# An antibody Fv against a Spy/CpxP family chaperone

The target is a Spy/CpxP family protein refolding chaperone from Rivihabitans pingtungensis.

Target sequence: MGHHAMMDPAKVDARLDKLKTDLKLTSAQQGAWQRYAGFVREQAKQHREQFDKMREQTPPAHAPERLERMSEHMQLRMKSLEAMKEETRRFYDGLSESQKATFDQAMPQPRQGKRG

Starting Fv: VH: EVQLQESGPSLVKPSQTLSLTCSVTGDSITRDDWSWIRKFPGNKLEYMGYIKYKGSTYYHPSLKSRISITRDTSKNQHYLQLSSVTTEDTATYYCANTKKGYWGEGTLVTVSA VL: DIVLTQSPATLSVTPGDSVSLSCRASQSVINFLHWYQQKSHESPRLLIKYAKLSMSGIPSRFSGSGSGTDFTLSINSVETEDFGMYFCQQDVKEPYTFGGGTKLEIK

Computed backbone of the complex, before any changes:
Amino acid sequence: MGHHAMMDPAKVDARLDKLKTDLKLTSAQQGAWQRYAGFVREQAKQHREQFDKMREQTPPAHAPERLERMSEHMQLRMKSLEAMKEETRRFYDGLSESQKATFDQAMPQPRQGKRG
Amino acid sequence: EVQLQESGPSLVKPSQTLSLTCSVTGDSITRDDWSWIRKFPGNKLEYMGYIKYKGSTYYHPSLKSRISITRDTSKNQHYLQLSSVTTEDTATYYCANTKKGYWGEGTLVTVSA
Amino acid sequence: DIVLTQSPATLSVTPGDSVSLSCRASQSVINFLHWYQQKSHESPRLLIKYAKLSMSGIPSRFSGSGSGTDFTLSINSVETEDFGMYFCQQDVKEPYTFGGGTKLEIK
Repeated sequence: MGHHAMMDPAKVDARLDKLKTDLKLTSAQQGAWQRYAGFVREQAKQHREQFDKMREQTPPAHAPERLERMSEHMQLRMKSLEAMKEETRRFYDGLSESQKATFDQAMPQPRQGKRG
Repeated sequence: EVQLQESGPSLVKPSQTLSLTCSVTGDSITRDDWSWIRKFPGNKLEYMGYIKYKGSTYYHPSLKSRISITRDTSKNQHYLQLSSVTTEDTATYYCANTKKGYWGEGTLVTVSA
Repeated sequence: DIVLTQSPATLSVTPGDSVSLSCRASQSVINFLHWYQQKSHESPRLLIKYAKLSMSGIPSRFSGSGSGTDFTLSINSVETEDFGMYFCQQDVKEPYTFGGGTKLEIK
């Protein structure tokens, strides 16, 4: 649903640009930032391409096969999440305490506007 | 820094069990996945299997009947056992965390009658 | 199993040349394709993760490209310390597999 909008290259770039500005990175941190930001852009691109491919395919005719396809998609999403955890930790560990606080505030959280 | 070191025999006779130890320093083995990879003569690499941070394992199907990967969290070590070895198991054996790019020095194991 | 086919098997070059090493997967690995260098008597060294991401301390002359099934490791202006074996590796689907390698050697 909003999945495709989150993968919008312009929105990904805007969020990364704002985060970079807010972090006030030192010269020594610029290489780590470029690695992290490049990774985030690539992950969003790959997610968008996989989502588009899935939507273009004819759904399997039978319920068990539909569940199997969903399970395979979720396994790939879990591998992508593992990759994001690795690269996020790598970048995060090089941040100062104030930069970590800034980073934590920039991370998306589920909206709690419903019953929660 | 995370460091990995393989130890065990360098010569094993056919039909015996090859047993290797990977000692890990600089991190707890309960926080990540740890792998065994071997390199055959001729530069062919095989990903033998791994033990996950929670203790479950994955094994290459061709090795599943002969391989065991275990760990001792109190010693921060994980282990490879490969039973019923033949000369085709002669290789350099590495322990690794391939997600982070940490590799041991490797240990050459020769299986010779 | 996902087969990774590396070409050429051997690449003979003079220091200063720029080269490209190919890795082709039998099915899509998305960007879960990683590049290693291994010199004689050394452990594999992870150069590039996720097709394009250079590891810390890797010279900028190394770069990776591609996604899906076709991947390239590029070395701009090869230096003498670059000679050795290069392997690609996938971890999208078990069993994880390596390519057969490309030997980069001095002409």

The site is helical, drawing on target residues from R35 to Q50 and from L76 to R90. It mixes nonpolar surface (F39, L76, A83) with glutamines (Q43, Q46, Q50), acids (E42, E86, E87) and bases (R35, K79, R90).

Binder residues are marked HC for the heavy chain or LC for the light chain, and numbering is sequential along each chain rather than by an antibody scheme. All structures and changes in binding are computed, not measured. Each mutant is made from, and compared with, the best design so far, called the incumbent.

## 1. LC N31K and LC F32E

In CDR-L1, LC N31 hydrogen-bonds to target Q43 and touches Q46, while LC F32 lies against target K79. This mutant is predicted to bind far less tightly than the incumbent. It cannot be placed reliably on the target, so its contacts are unknown. The cost of partly burying new charges is one possible cause.

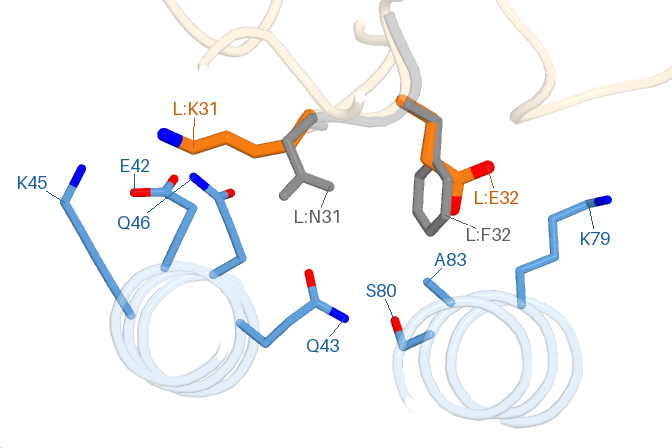
LC N31K and F32E are overlaid on the incumbent's pose near target Q43, Q46 and K79, with old side chains gray, new ones orange and target residues blue. Here and below, any dashes link polar atoms that lie close in one sampled model; the discussion ignores those that don't recur across predictions.

## 2. HC K99P and LC Y50F

HC K99, in CDR-H3, touches target E86. LC Y50, in CDR-L2, hydrogen-bonds to that glutamate and rests on target F39 and A83. The prediction reads as a loss in affinity. Phenylalanine keeps the nonpolar contacts but lacks the bonding hydroxyl, and proline only grazes target E86. Both substitutions loosen the hold on this acid, which may explain the loss.

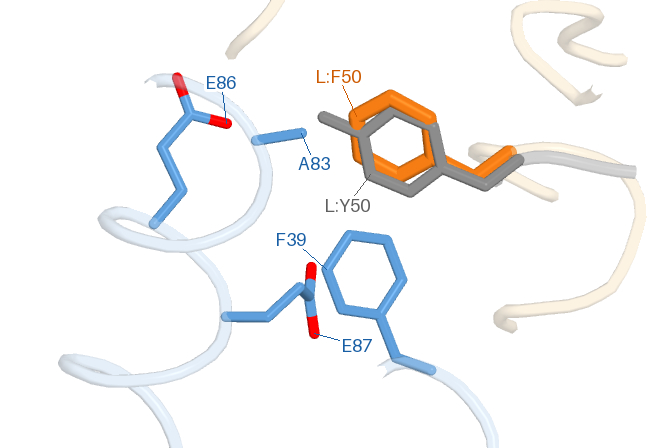
LC Y50F is shown with target F39, A83, E86 and E87.

## 3. LC Y50K and LC L53F

LC Y50 shares target F39 with its loop neighbor LC L53, which also meets target R35 and E87. As modelled, the mutant binds far worse. No dependable bound structure emerges. Lysine may be a poor replacement for an aromatic face, or phenylalanine may crowd the leucine's space.

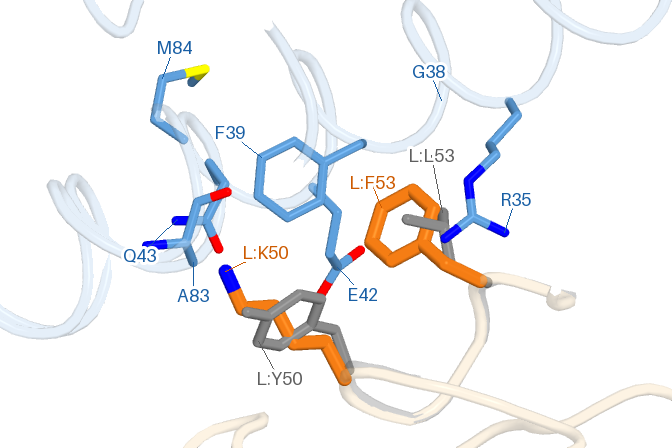
LC Y50K and L53F are overlaid on the incumbent's pose near target R35, F39 and A83.

## 4. LC Y50L and LC L53Y

The binder's tyrosine and leucine, both against target F39, trade places. The calculation flags this mutant as far looser than the incumbent. Its placement is uncertain, but since the composition is unchanged, the position of each side chain seems to matter more than overall hydrophobicity.

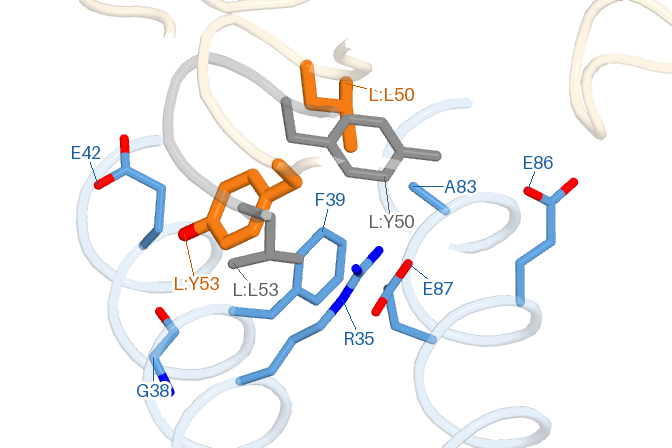
LC Y50L and L53Y are shown with target R35, F39, A83 and E86.

## 5. LC Y50R and LC L53G

Arginine replaces the tyrosine bonded to target E86, and glycine removes the side chain touching target R35, F39 and E87. With these substitutions, binding is expected to fall sharply. The geometry remains unresolved. Arginine could in principle pair with a nearby acid, but that would probably not repay the lost nonpolar surface.

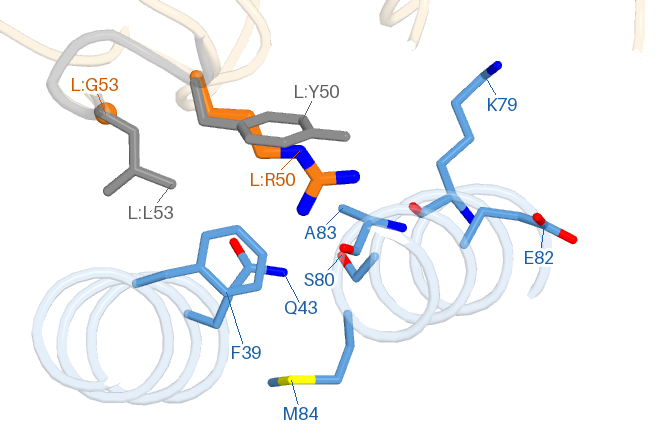
LC Y50R and L53G are overlaid on the incumbent's pose near target F39, E82 and A83.

## 6. LC M55A and LC V92L

LC M55, in CDR-L2, only brushes target R35 and R90, and LC V92, in CDR-L3, is equally marginal at target L76 and K79. The pair appears to have little effect on predicted binding, so the starting design remains the incumbent.

Leucine settles against target K79, while alanine makes no lasting contact. Framework residue LC K49 gains a salt bridge to target E87 but also nears the like charges of target R35 and R90. These gains and costs may cancel.

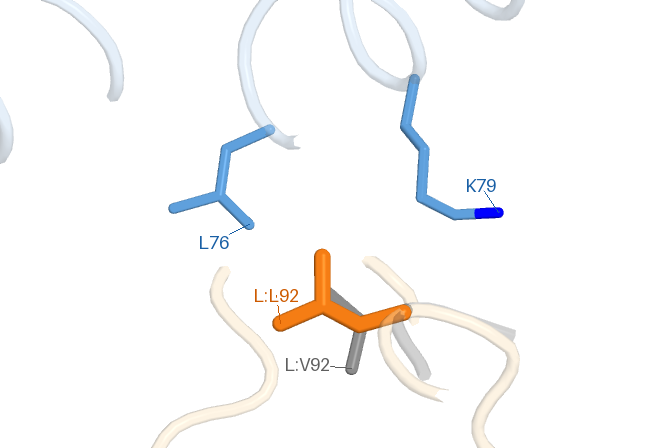
LC V92L is shown with target L76 and K79.

## 7. LC K52S and LC S54T

In CDR-L2, LC K52 forms a salt bridge with target E42, and LC S54 has a backbone hydrogen bond with target R35. This mutant is predicted to bind less tightly than the incumbent.

The backbone bond survives with threonine, but the new serine makes no persistent contact. The Fv shifts, and LC S67 gains a hydrogen bond to target Q46. The missing salt bridge is the likeliest cause of the loss.

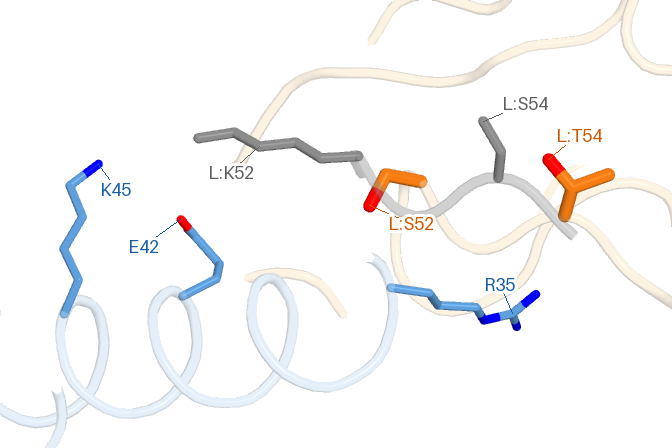
LC K52S and S54T are shown with target R35, E42 and K45.

## 8. LC N31Y and LC M55E

LC N31 meets target Q43 and Q46, while LC M55 scarcely reaches target R35 and R90. The prediction reads as a gain in affinity, and the mutant becomes the incumbent, carrying both substitutions forward.

Tyrosine keeps a hydrogen bond to target Q43 and spreads across F39, Q43 and Q46. Glutamate forms salt bridges with both target arginines. Broader packing and better charge pairing are each plausible sources of the gain, and their shares cannot be separated.

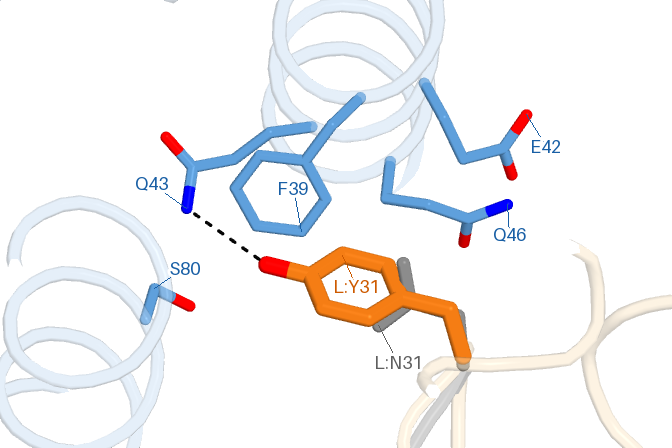
LC N31Y is shown with target F39, Q43 and Q46.

## 9. LC Y50D and LC S54L

In the new incumbent, LC Y50 lies against target F39, A83 and E87, and LC S54 retains its backbone bond with target R35. As modelled, the mutant binds far worse.

Leucine preserves the backbone bond, but aspartate hardly reaches target A83, and LC Y31 loses its contact with target F39. The likely trouble is the exchange of a broad ring for a short acid near target E86 and E87.

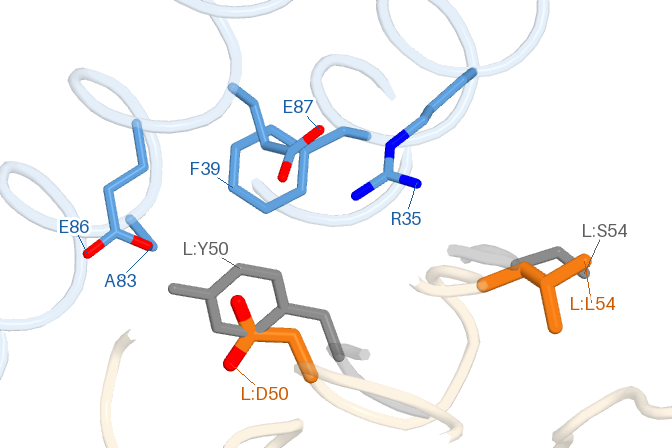
LC Y50D and S54L are shown with target R35, F39, A83, E86 and E87.

## 10. LC Y31S and LC Y50V

Both tyrosines touch target F39, with LC Y31 extending to target Q43 and Q46 and LC Y50 to target A83 and E87. The calculation flags this mutant as much looser than the incumbent. It has no trustworthy bound arrangement, perhaps because serine and valine are too small to cover this surface.

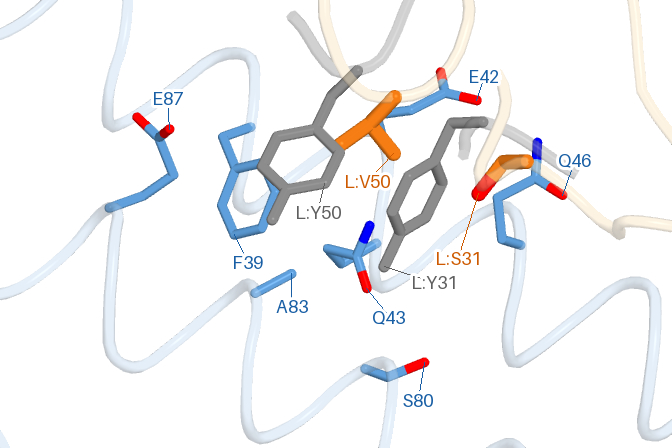
LC Y31S and Y50V are shown with target F39, Q43, Q46 and A83.

## 11. LC I30Q and LC F32N

In CDR-L1, LC I30 sits against target Q46, Q50 and L76, and LC F32 against target K79. With amides at both positions, binding is expected to drop steeply. New contacts cannot be assigned. Polar groups may be poor partners for target L76 and the hydrocarbon stem of K79.

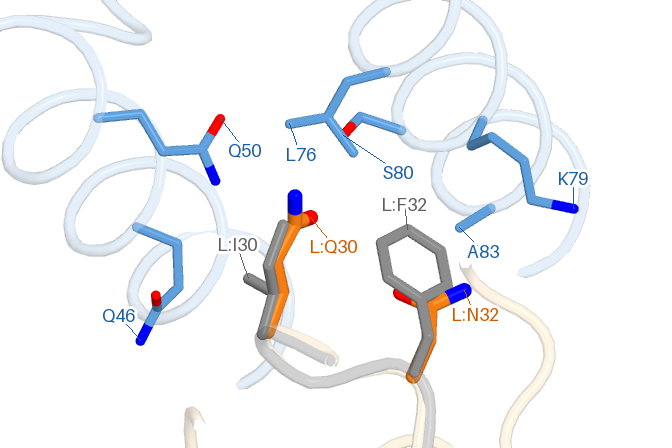
LC I30Q and F32N are overlaid on the incumbent's pose near target Q46, Q50, L76 and K79.

## 12. LC E55A and LC D91S

LC E55 pairs with target R35 and R90, and LC D91, in CDR-L3, has a backbone hydrogen bond with target K79. The substitutions appear to impair predicted binding severely. The complex is too uncertain to inspect, but removing acids that face basic target residues plausibly weakens the attraction.

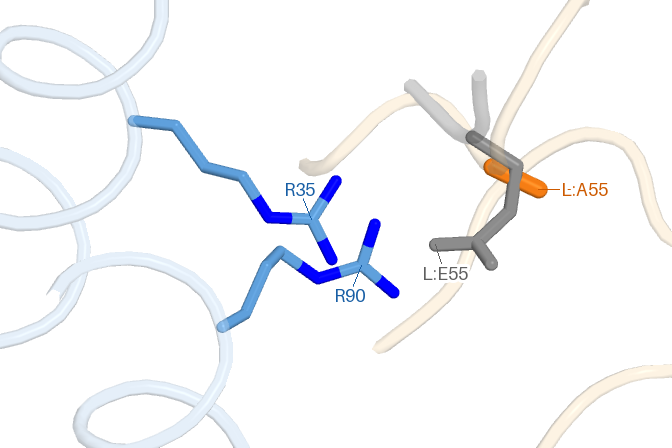
LC E55A is overlaid on the incumbent's pose near target R35 and R90.

## 13. LC Y31F and LC F32N

LC Y31 hydrogen-bonds to target Q43, and LC F32 leans on target K79. This mutant is predicted to bind far less tightly than the incumbent. No reliable contacts are available to explain it. LC F32N also occurs in mutant 11, which casts suspicion on the loss of that ring without isolating it.

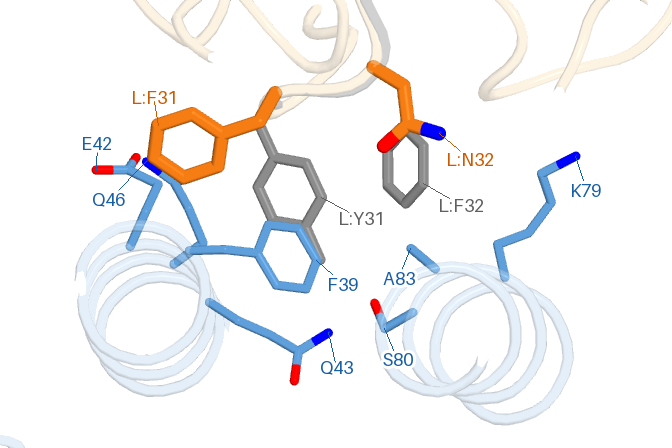
LC Y31F and F32N are overlaid on the incumbent's pose near target F39, Q43 and K79.

## 14. LC Y31M and LC F32Y

LC Y31 covers target F39, Q43 and Q46, while LC F32 touches target K79. The prediction reads as a gain in affinity, and both substitutions pass into the new incumbent.

Methionine keeps the packing and extends it to target E42, though the hydrogen bond from this position disappears. LC Y32 now bonds to target Q43 and H47 while lying against H47 and K79. Elsewhere, LC K52 adds packing against target E42, and target K79 gains a salt bridge with LC D91 while losing its hydrogen bond with LC Y96. The pair may work by dividing the labor, with a flexible side chain fitting the surface and the adjacent tyrosine supplying polar bonds.

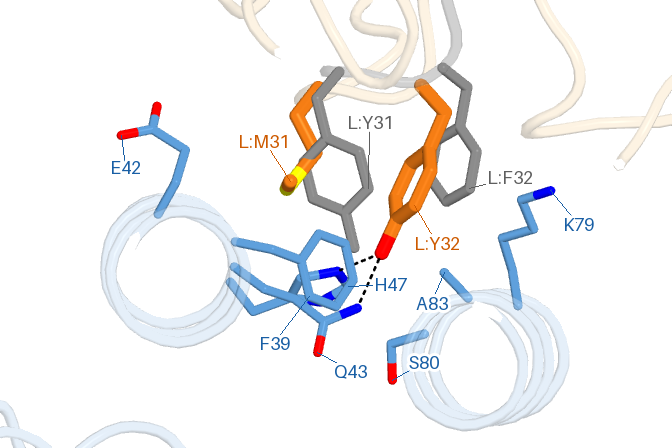
LC Y31M and F32Y are shown with target F39, E42, Q43, H47 and K79.

## 15. LC Y32E and LC D91N

LC Y32 engages target Q43, H47 and K79, and LC D91 pairs with the same lysine. As modelled, the mutant binds far worse. Its position on the target is unsettled. An acid at LC 32 apparently cannot make up for losing both the ring and the charge at LC 91.

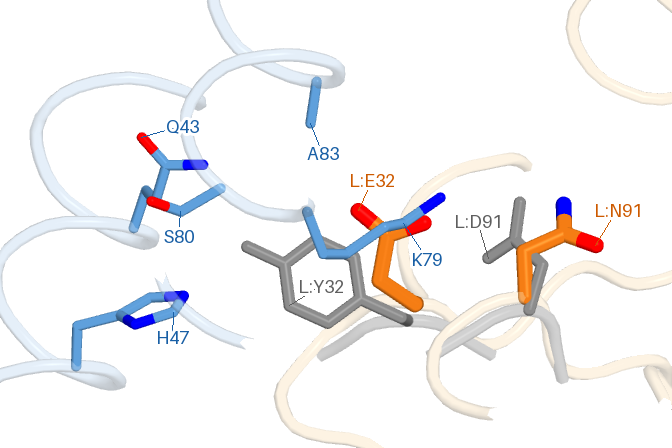
LC Y32E and D91N are overlaid on the incumbent's pose near target Q43, H47 and K79.

## 16. LC E55Y and LC D91E

LC E55 forms salt bridges with target R35 and R90, as LC D91 does with target K79. The calculation flags this mutant as looser than the incumbent.

Tyrosine only skims the arginines, and LC K49 now lies near the like charge of target R90. LC E91 keeps the backbone bond but not the salt bridge, suggesting that an acid's length matters here. Lost charge pairing at either site could account for the result.

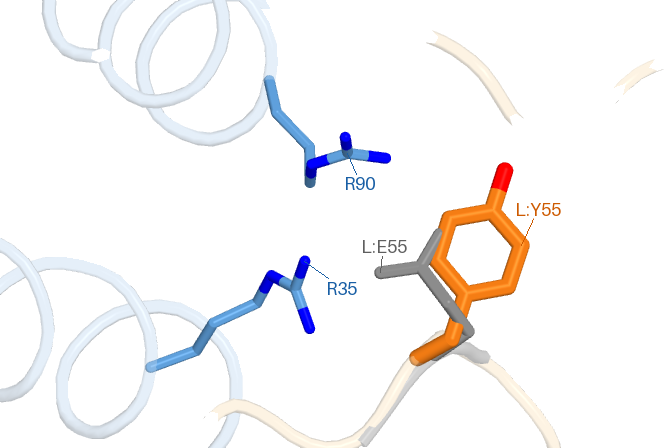
LC E55Y is shown with target R35 and R90.

## 17. LC Y32F and LC L53Q

LC Y32 hydrogen-bonds to target Q43 and H47, and LC L53 rests against target R35 and F39. With these substitutions, binding is expected to go down.

Phenylalanine touches target K79 and S80 but loses the hydrogen bonds, and K79 trades its salt bridge with LC D91 for a hydrogen bond with LC Y96. Glutamine meets target G38 and F39, leaving R35. This fits a useful role for the tyrosine hydroxyl, although the lost leucine may also contribute.

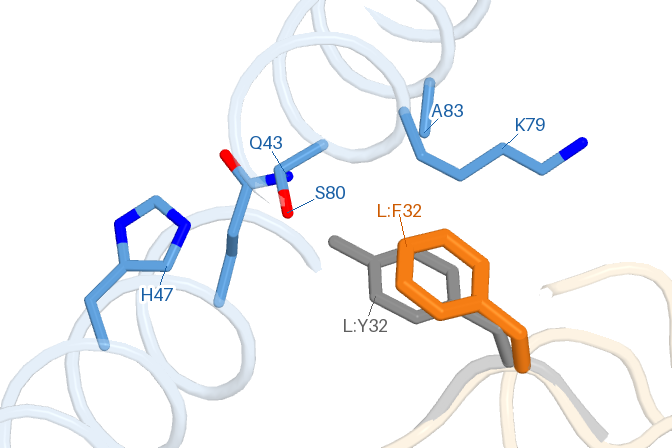
LC Y32F is shown with target Q43, H47, K79 and S80.

## 18. LC Y50N and LC L53V

LC Y50 spans target F39, A83 and E87 and hydrogen-bonds to E86, while LC L53 touches target R35 and F39. The substitutions appear to impair predicted binding, and the incumbent stands. Asparagine retains only target F39, and valine only target R35. The smaller side chains probably leave too much of the patch uncovered.

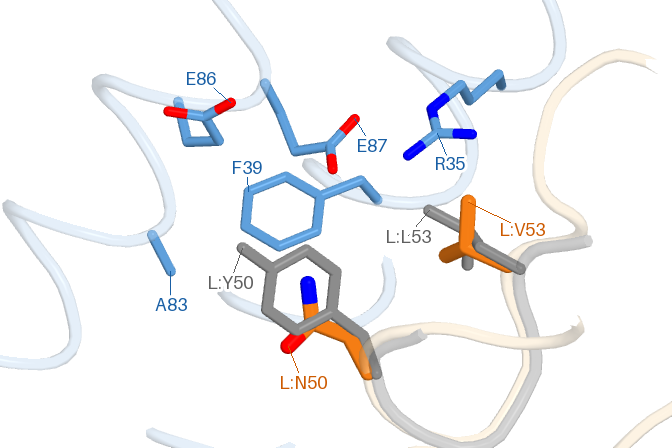
LC Y50N and L53V are shown with target R35, F39, A83, E86 and E87.

## What the target wants from a binder

The best design overall is mutant 14. It differs from the start by LC N31M, F32Y and M55E, has a confidently modelled interface, and is predicted to bind far better.

Final Fv: VH: EVQLQESGPSLVKPSQTLSLTCSVTGDSITRDDWSWIRKFPGNKLEYMGYIKYKGSTYYHPSLKSRISITRDTSKNQHYLQLSSVTTEDTATYYCANTKKGYWGEGTLVTVSA VL: DIVLTQSPATLSVTPGDSVSLSCRASQSVIMYLHWYQQKSHESPRLLIKYAKLSESGIPSRFSGSGSGTDFTLSINSVETEDFGMYFCQQDVKEPYTFGGGTKLEIK

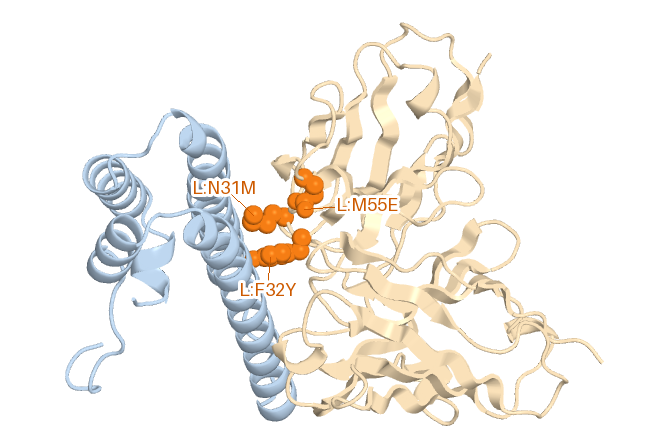
The whole final complex is shown with the target pale blue, the binder pale orange and the side chains that differ from the start as orange spheres.

The light chain carries the modelled interface. Because every mutant changes a pair of residues, preferences at single positions are inferences.

Around target F39, the predictions favor substantial, largely nonpolar side chains: methionine or tyrosine at LC 31, leucine at LC 53, and tyrosine at LC 50, whose hydroxyl can also reach target E86. Every mutant that replaces LC Y50 is predicted to bind less well. At LC 32 they favor a ring against target K79, best as a tyrosine that bonds to target Q43 and H47 alongside LC M31. Isoleucine at LC 30 extends the packing to target L76.

Around this core, they favor complementary charges: glutamate at LC 55 for target R35 and R90, aspartate at LC 91 for target K79, and lysine at LC 52 for target E42. LC K49 pairs with target E86 in the final model but is never varied, and the backbone bond at LC 54 survives different side chains.

The predictions argue against shrinking or charging the aromatic residues at LC 32 and LC 50, exchanging LC Y50 with LC L53, and removing the partners of the target's charged residues.